The target is a phosphopantetheine-binding protein from Alteromonadaceae.

Target sequence: MERQKTFERLVQALGDAMNLPDVEISENTKLVDDLEADSVDFATILMELEEVFEIEIPDNTGEKISDATLGQITDFILKLKHEA

Starting nanobody, numbered sequentially along the chain: QVQLVEYGGGSVQAGGYLRLSCVASGSISSIFFMGWYRQAPGKERELVASISRRGATLYADSVKGRFTISRDNAKNTVYLQMNSLKPEDTAVYYCAAPLRGRDGAEYWGQGTQVTVSS

Predicted complex (target, then binder):
Amino acid sequence: MERQKTFERLVQALGDAMNLPDVEISENTKLVDDLEADSVDFATILMELEEVFEIEIPDNTGEKISDATLGQITDFILKLKHEA
Amino acid sequence: QVQLVEYGGGSVQAGGYLRLSCVASGSISSIFFMGWYRQAPGKERELVASISRRGATLYADSVKGRFTISRDNAKNTVYLQMNSLKPEDTAVYYCAAPLRGRDGAEYWGQGTQVTVSS
């Protein structure tokens, strides 16, 4: 339940931060390959996630999530929320 | 402000189908996602499906393959086609439209009852 709600909130935050293409989104959707995020999108996305989830995201995270699925990003968010 | 009105709820037997619609009106230019949530008695409200302005979709695992969300932007209307209905789909279904932006508020319809008999 917490994980599913976090994933759902992540998808809404991505829609606020970038122009989502017409695709069916799942946990296996990749931020770059499937949603076409670019480097400007990364900065906006990370700022939005920090605000929405009230977390501090490390400065080098953009490079680490460039190959990530939305499920992996969800798990990362949950880890940060639990360690705060 | 934004007003959301749900239509199409009712009672059907298991295996049946229903189609819900949600008509949005008011200051709708800032609505980026519209979607359907449901709440059964004694349970938390859960997302069923959502759709972005340009057609990105997200479904709850429990409804994938059975429910289809779609959007008619000319009518500011979102539809939920519900096929292969099960008794566990029984709930009040709410249309919702979260606002884009830091100080936006979520908007909710009043809900429409869906009852699936075994």

All structures and mutation effects described here come from computational prediction, not from measurement.

What does Phe33Ile in the binder's CDR1 do? It is expected to reduce affinity sharply. Phe33 lies against target Val11, Gln12, Gly15 and Leu20, whereas the isoleucine variant has no reliable pose. Isoleucine is also hydrophobic, so its branching next to the backbone may be the difficulty.

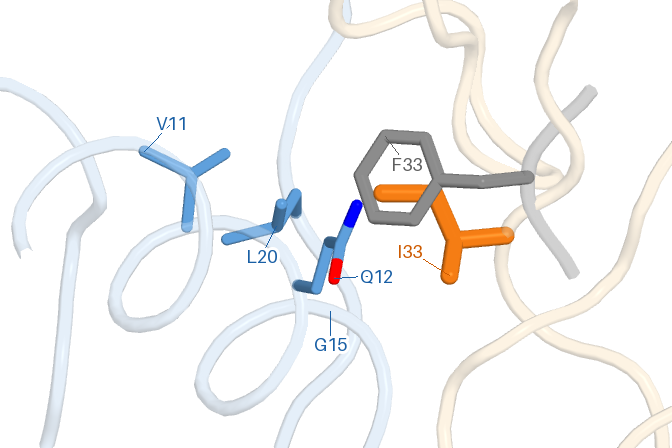
Phe33Ile, with the old side chain gray, the new one orange, and target Val11, Gln12, Gly15 and Leu20 blue. Dashes in these pictures mark polar contacts in a single prediction; the text counts only contacts that most of the models share.

How does Ala56Asn in CDR2 fare? A large loss of affinity is expected. Ala56 rests on target Leu20, and with asparagine the binder cannot be placed with confidence. A larger, polar group probably fits this spot poorly.

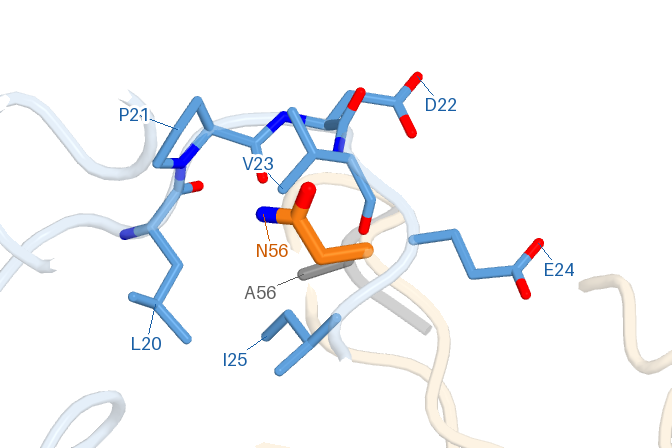
Ala56Asn, laid onto the earlier pose, beside target Leu20 through Ile25.

What follows from Phe32Gln in CDR1? This mutation is expected to enhance affinity and enters the working design. Phe32 only grazes target Gly15 and Asp16, while Gln32 settles against Gly15. A flexible, polar side chain may suit this helix end better than a bulky ring.

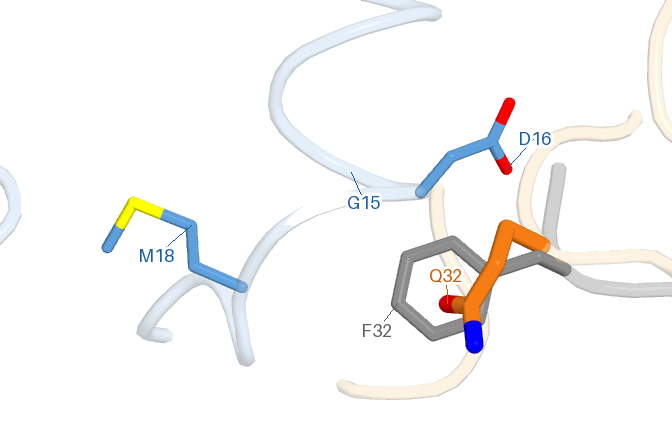
Phe32Gln with target Gly15, Asp16 and Met18.

What is the effect of Phe33Tyr? Predicted affinity falls steeply. Phenylalanine covers target Val11, Gln12 and Leu20, but tyrosine yields no dependable complex. Its added hydroxyl may be costly to bury there.

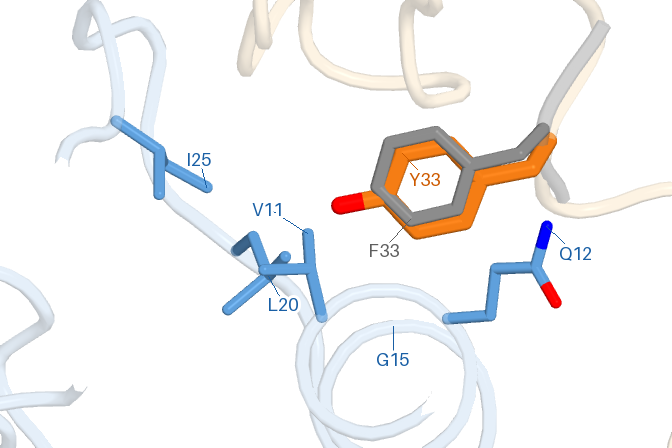
Phe33Tyr among target Val11, Gln12, Gly15, Leu20 and Ile25.

Does Arg54Gln in CDR2 matter? It is expected to enhance affinity, so it joins Gln32 in the working design. Both side chains merely brush target Asn19, Leu20 and Asp22, and the contacts at this step do not explain the gain.

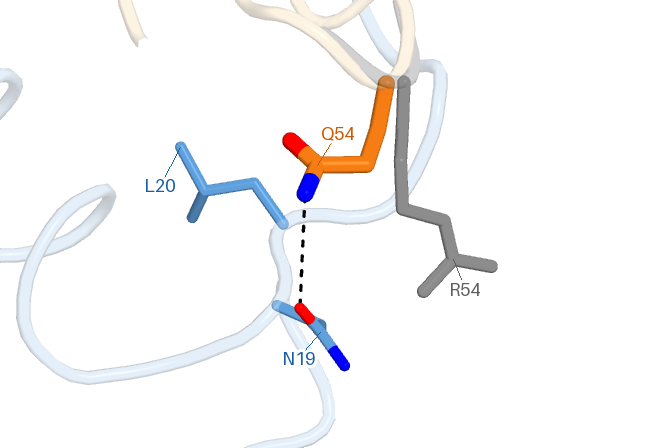
Arg54Gln near target Asn19 and Leu20.

What happens with Leu58Pro in CDR2? It is expected to reduce affinity greatly. Leu58 nestles against target Phe7 and Val11, and no convincing pose emerges with proline. Proline has less hydrophobic reach and may also distort the backbone at neighbouring binder Thr57, which hydrogen-bonds to the target.

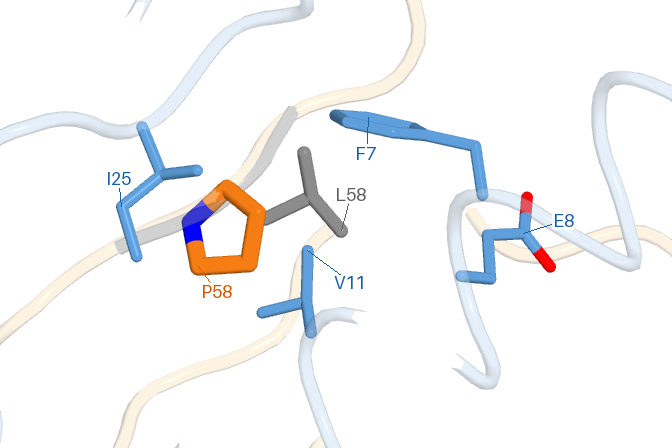
Leu58Pro, laid onto the earlier pose, with target Phe7, Glu8, Val11 and Ile25.

How does the binder respond to Phe33Asp? Its expected affinity drops far below that of the working design. The ring's contacts with target Val11, Gln12 and Leu20 give way to an uncertain pose, plausibly because a short, charged side chain is a poor partner for valine and leucine.

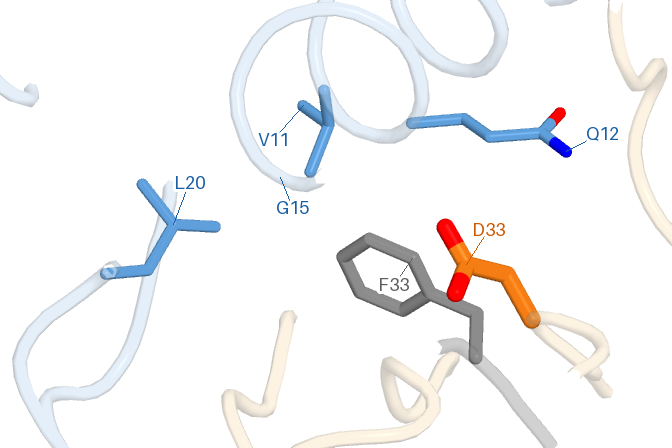
Phe33Asp with target Val11, Gln12, Gly15 and Leu20.

What comes of Ala56Gly? This step is expected to reduce affinity severely. The methyl group that meets target Leu20 is gone, and the binder has no well-defined placement. Lost packing, a looser backbone or both could be responsible.

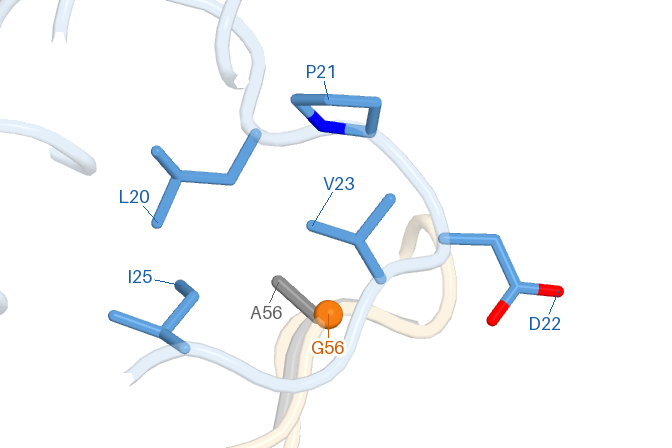
Ala56Gly beside target Leu20, Pro21, Asp22, Val23 and Ile25.

And Ala56Tyr, at the same position? Much weaker binding is predicted. Tyrosine keeps alanine's contact with target Leu20 and also reaches Gln12 and Gly15, but the binder sits in a different pose. This suggests that the original arrangement has no room for the ring.

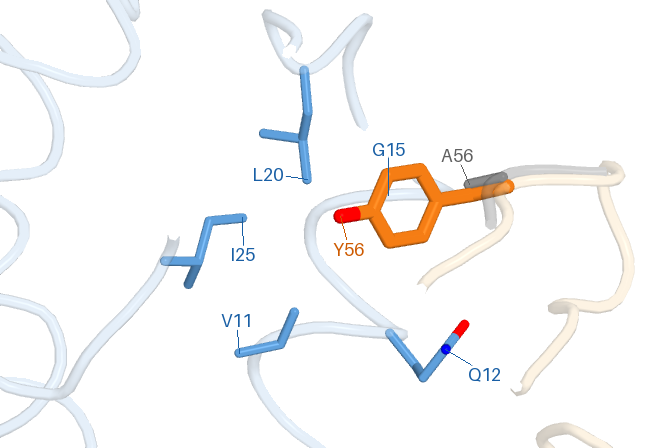
Ala56Tyr, with the old binder laid onto the new pose, near target Gln12, Gly15 and Leu20.

What does Gln32Val change? Affinity is expected to stay about level, and the working design keeps glutamine. In that design, Gln32 both touches target Gly15 and hydrogen-bonds to its backbone. Valine retains only the packing, while binder Pro98 gains a contact with target Gln12 that may offset the lost bond.

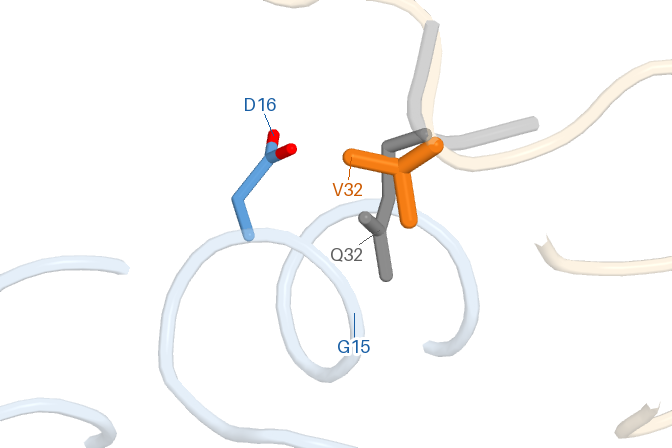
Gln32Val next to target Gly15 and Asp16.

How does Leu58Lys compare with the working design? It is expected to reduce affinity by a wide margin. Leucine sits on target Phe7 and Val11, whereas lysine leaves the pose unresolved. That nonpolar patch probably offers nothing to compensate for burying a charge.

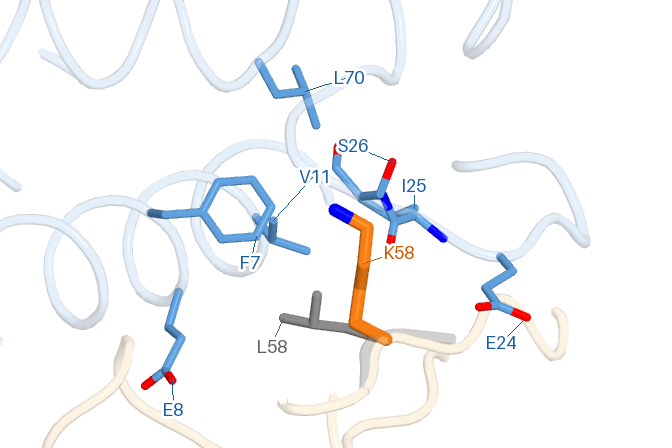
Leu58Lys, laid onto the earlier pose, with target residues including Phe7, Glu8, Val11 and Ile25.

What about Tyr59Phe in CDR2? Predicted affinity is essentially unchanged, and tyrosine stays. Either ring lies against target Glu24, so the hydroxyl appears to contribute little.

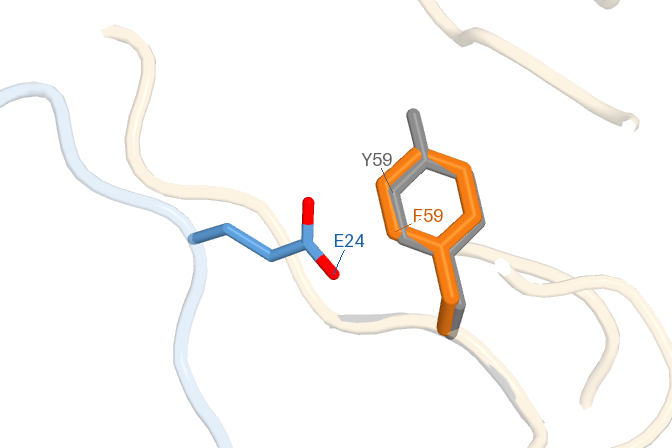
Tyr59Phe beside target Glu24.

Where does Gln32Leu lead? It is expected to reduce affinity. Leucine contacts target Asp16, giving up both the packing and the hydrogen bond that glutamine makes at Gly15. Binder Pro98 again picks up target Gln12, as it does in the valine variant, so losing touch with Gly15 may be what separates the two outcomes.

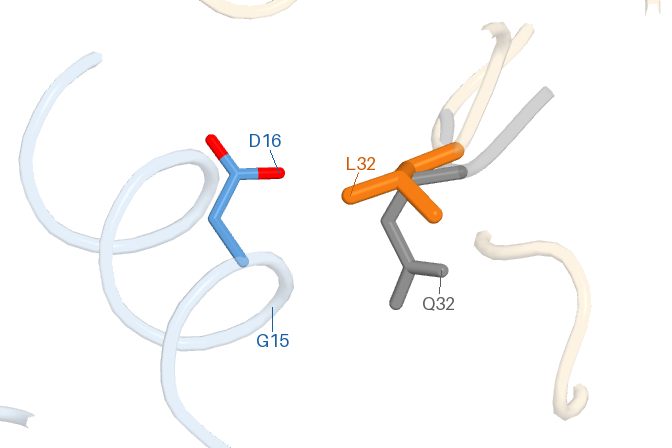
Gln32Leu with target Gly15 and Asp16.

What is the result of Phe33Leu? It is expected to enhance affinity greatly and becomes part of the working design. Leucine keeps the contacts with target Gln12 and Leu20 but drops Val11. Elsewhere, binder Tyr37 gains a hydrogen bond to target Gln12, binder Ser52 gains one to the backbone of target Leu20, and binder Gln32 moves its bond from the backbone of target Gly15 to that of Met18. A smaller hydrophobic residue, branched farther out than isoleucine, may let these neighbours settle into place.

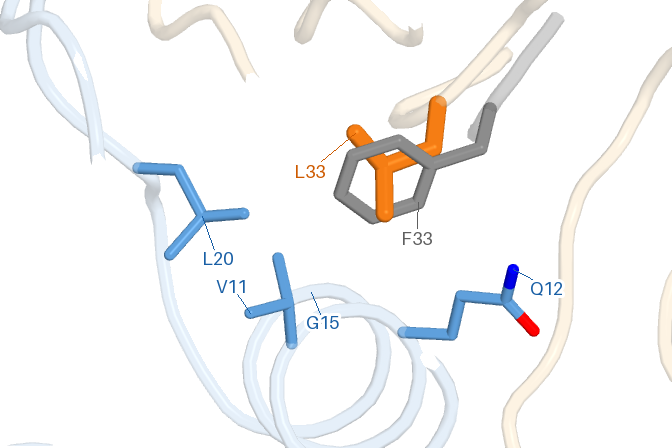
Phe33Leu among target Val11, Gln12, Gly15 and Leu20.

How does Leu33Arg turn out? A steep decline in affinity is expected. Leucine fits against target Gln12 and Leu20, while arginine gives no trustworthy pose. It is probably too long and too polar for the site.

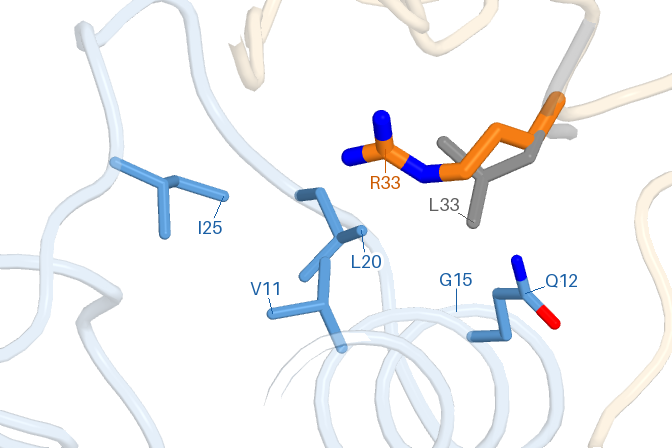
Leu33Arg, laid onto the earlier pose, with target Val11, Gln12, Gly15, Leu20 and Ile25.

What does Leu99Phe do in CDR3? It is expected to reduce affinity strongly. Leucine touches target Gln12, and Phe99 adds Lys5, Glu8 and Arg9, plus a hydrogen bond from its own backbone to Gln12. Binder Gln32 shifts from target Met18 to Gln12, Gly15 and Asp16. Meanwhile, binder Leu33 loses target Leu20, and binder Tyr37 loses its bond to target Gln12. The ring seems to gain local contact at the expense of the wider fit.

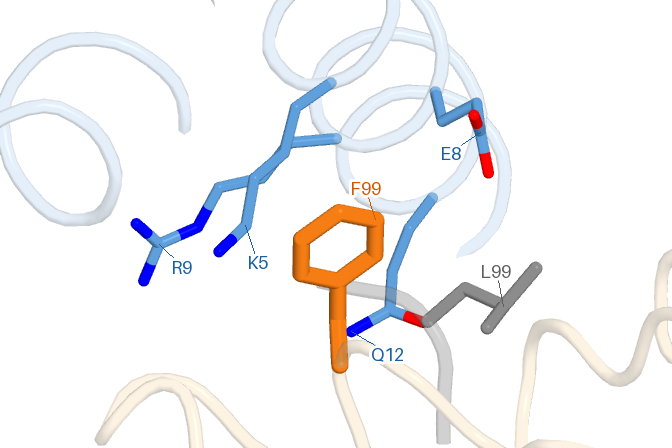
Leu99Phe, with the old binder laid onto the new pose, beside target Lys5, Glu8, Arg9 and Gln12.

What effect does Thr57Leu have in CDR2? Affinity is predicted to be far lower. Thr57 forms backbone-to-backbone hydrogen bonds with target Val23 and Ile25, and the leucine variant cannot be positioned reliably. Those bonds do not involve the side chain, so the cause is unclear, though threonine may favor the extended shape they need.

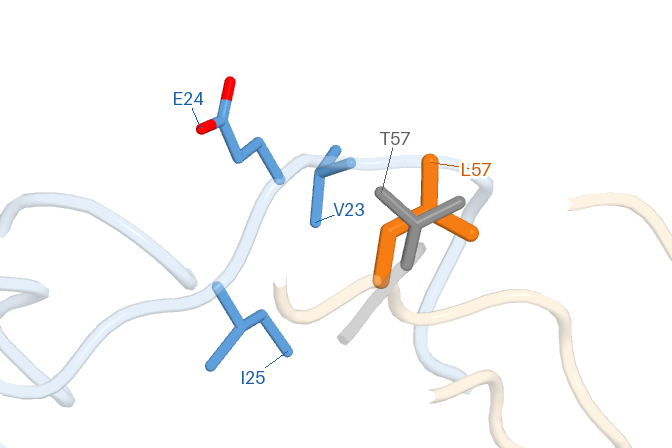
Thr57Leu alongside target Val23, Glu24 and Ile25.

The best design overall carries Phe32Gln, Phe33Leu and Arg54Gln. Its interface is modelled with confidence, and its expected affinity is far above that of the starting nanobody.

Final sequence: QVQLVEYGGGSVQAGGYLRLSCVASGSISSIQLMGWYRQAPGKERELVASISRQGATLYADSVKGRFTISRDNAKNTVYLQMNSLKPEDTAVYYCAAPLRGRDGAEYWGQGTQVTVSS

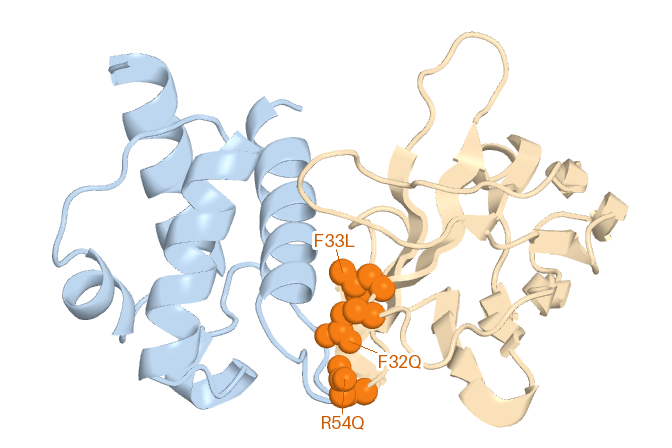
The whole final complex, with the target pale blue, the binder pale orange and the side chains that differ from the start as orange spheres.

Against this target, the predictions favor closely fitted hydrophobic side chains at the centre: binder Leu33 on target Gln12 and Leu20, binder Ala56 on target Leu20 and Ile25, and binder Leu58 on target Phe7, Val11 and Ile25. Beside them, binder Thr57 pairs its backbone with the target's loop.

Around this centre, they favor glutamine at binder positions 32 and 54. In the final model, Gln32 hydrogen-bonds to the backbone of target Met18, and Gln54 to target Asn19 and the Leu20 backbone. Valine does about as well at 32 when tried alongside Phe33, and either tyrosine or phenylalanine serves at 59. Salt bridges link binder Glu44 to target Lys5, binder Arg100 to target Asp16, and binder Arg102 to target Glu48 and Glu51, although no step tests them.

The predictions argue against isoleucine, tyrosine or a charge at binder position 33, shrinking or enlarging Ala56, leucine at 32 or 57, proline or lysine at 58, and phenylalanine at 99. A bigger side chain that reaches more of the target can still lower expected affinity when the surrounding interface has to rearrange.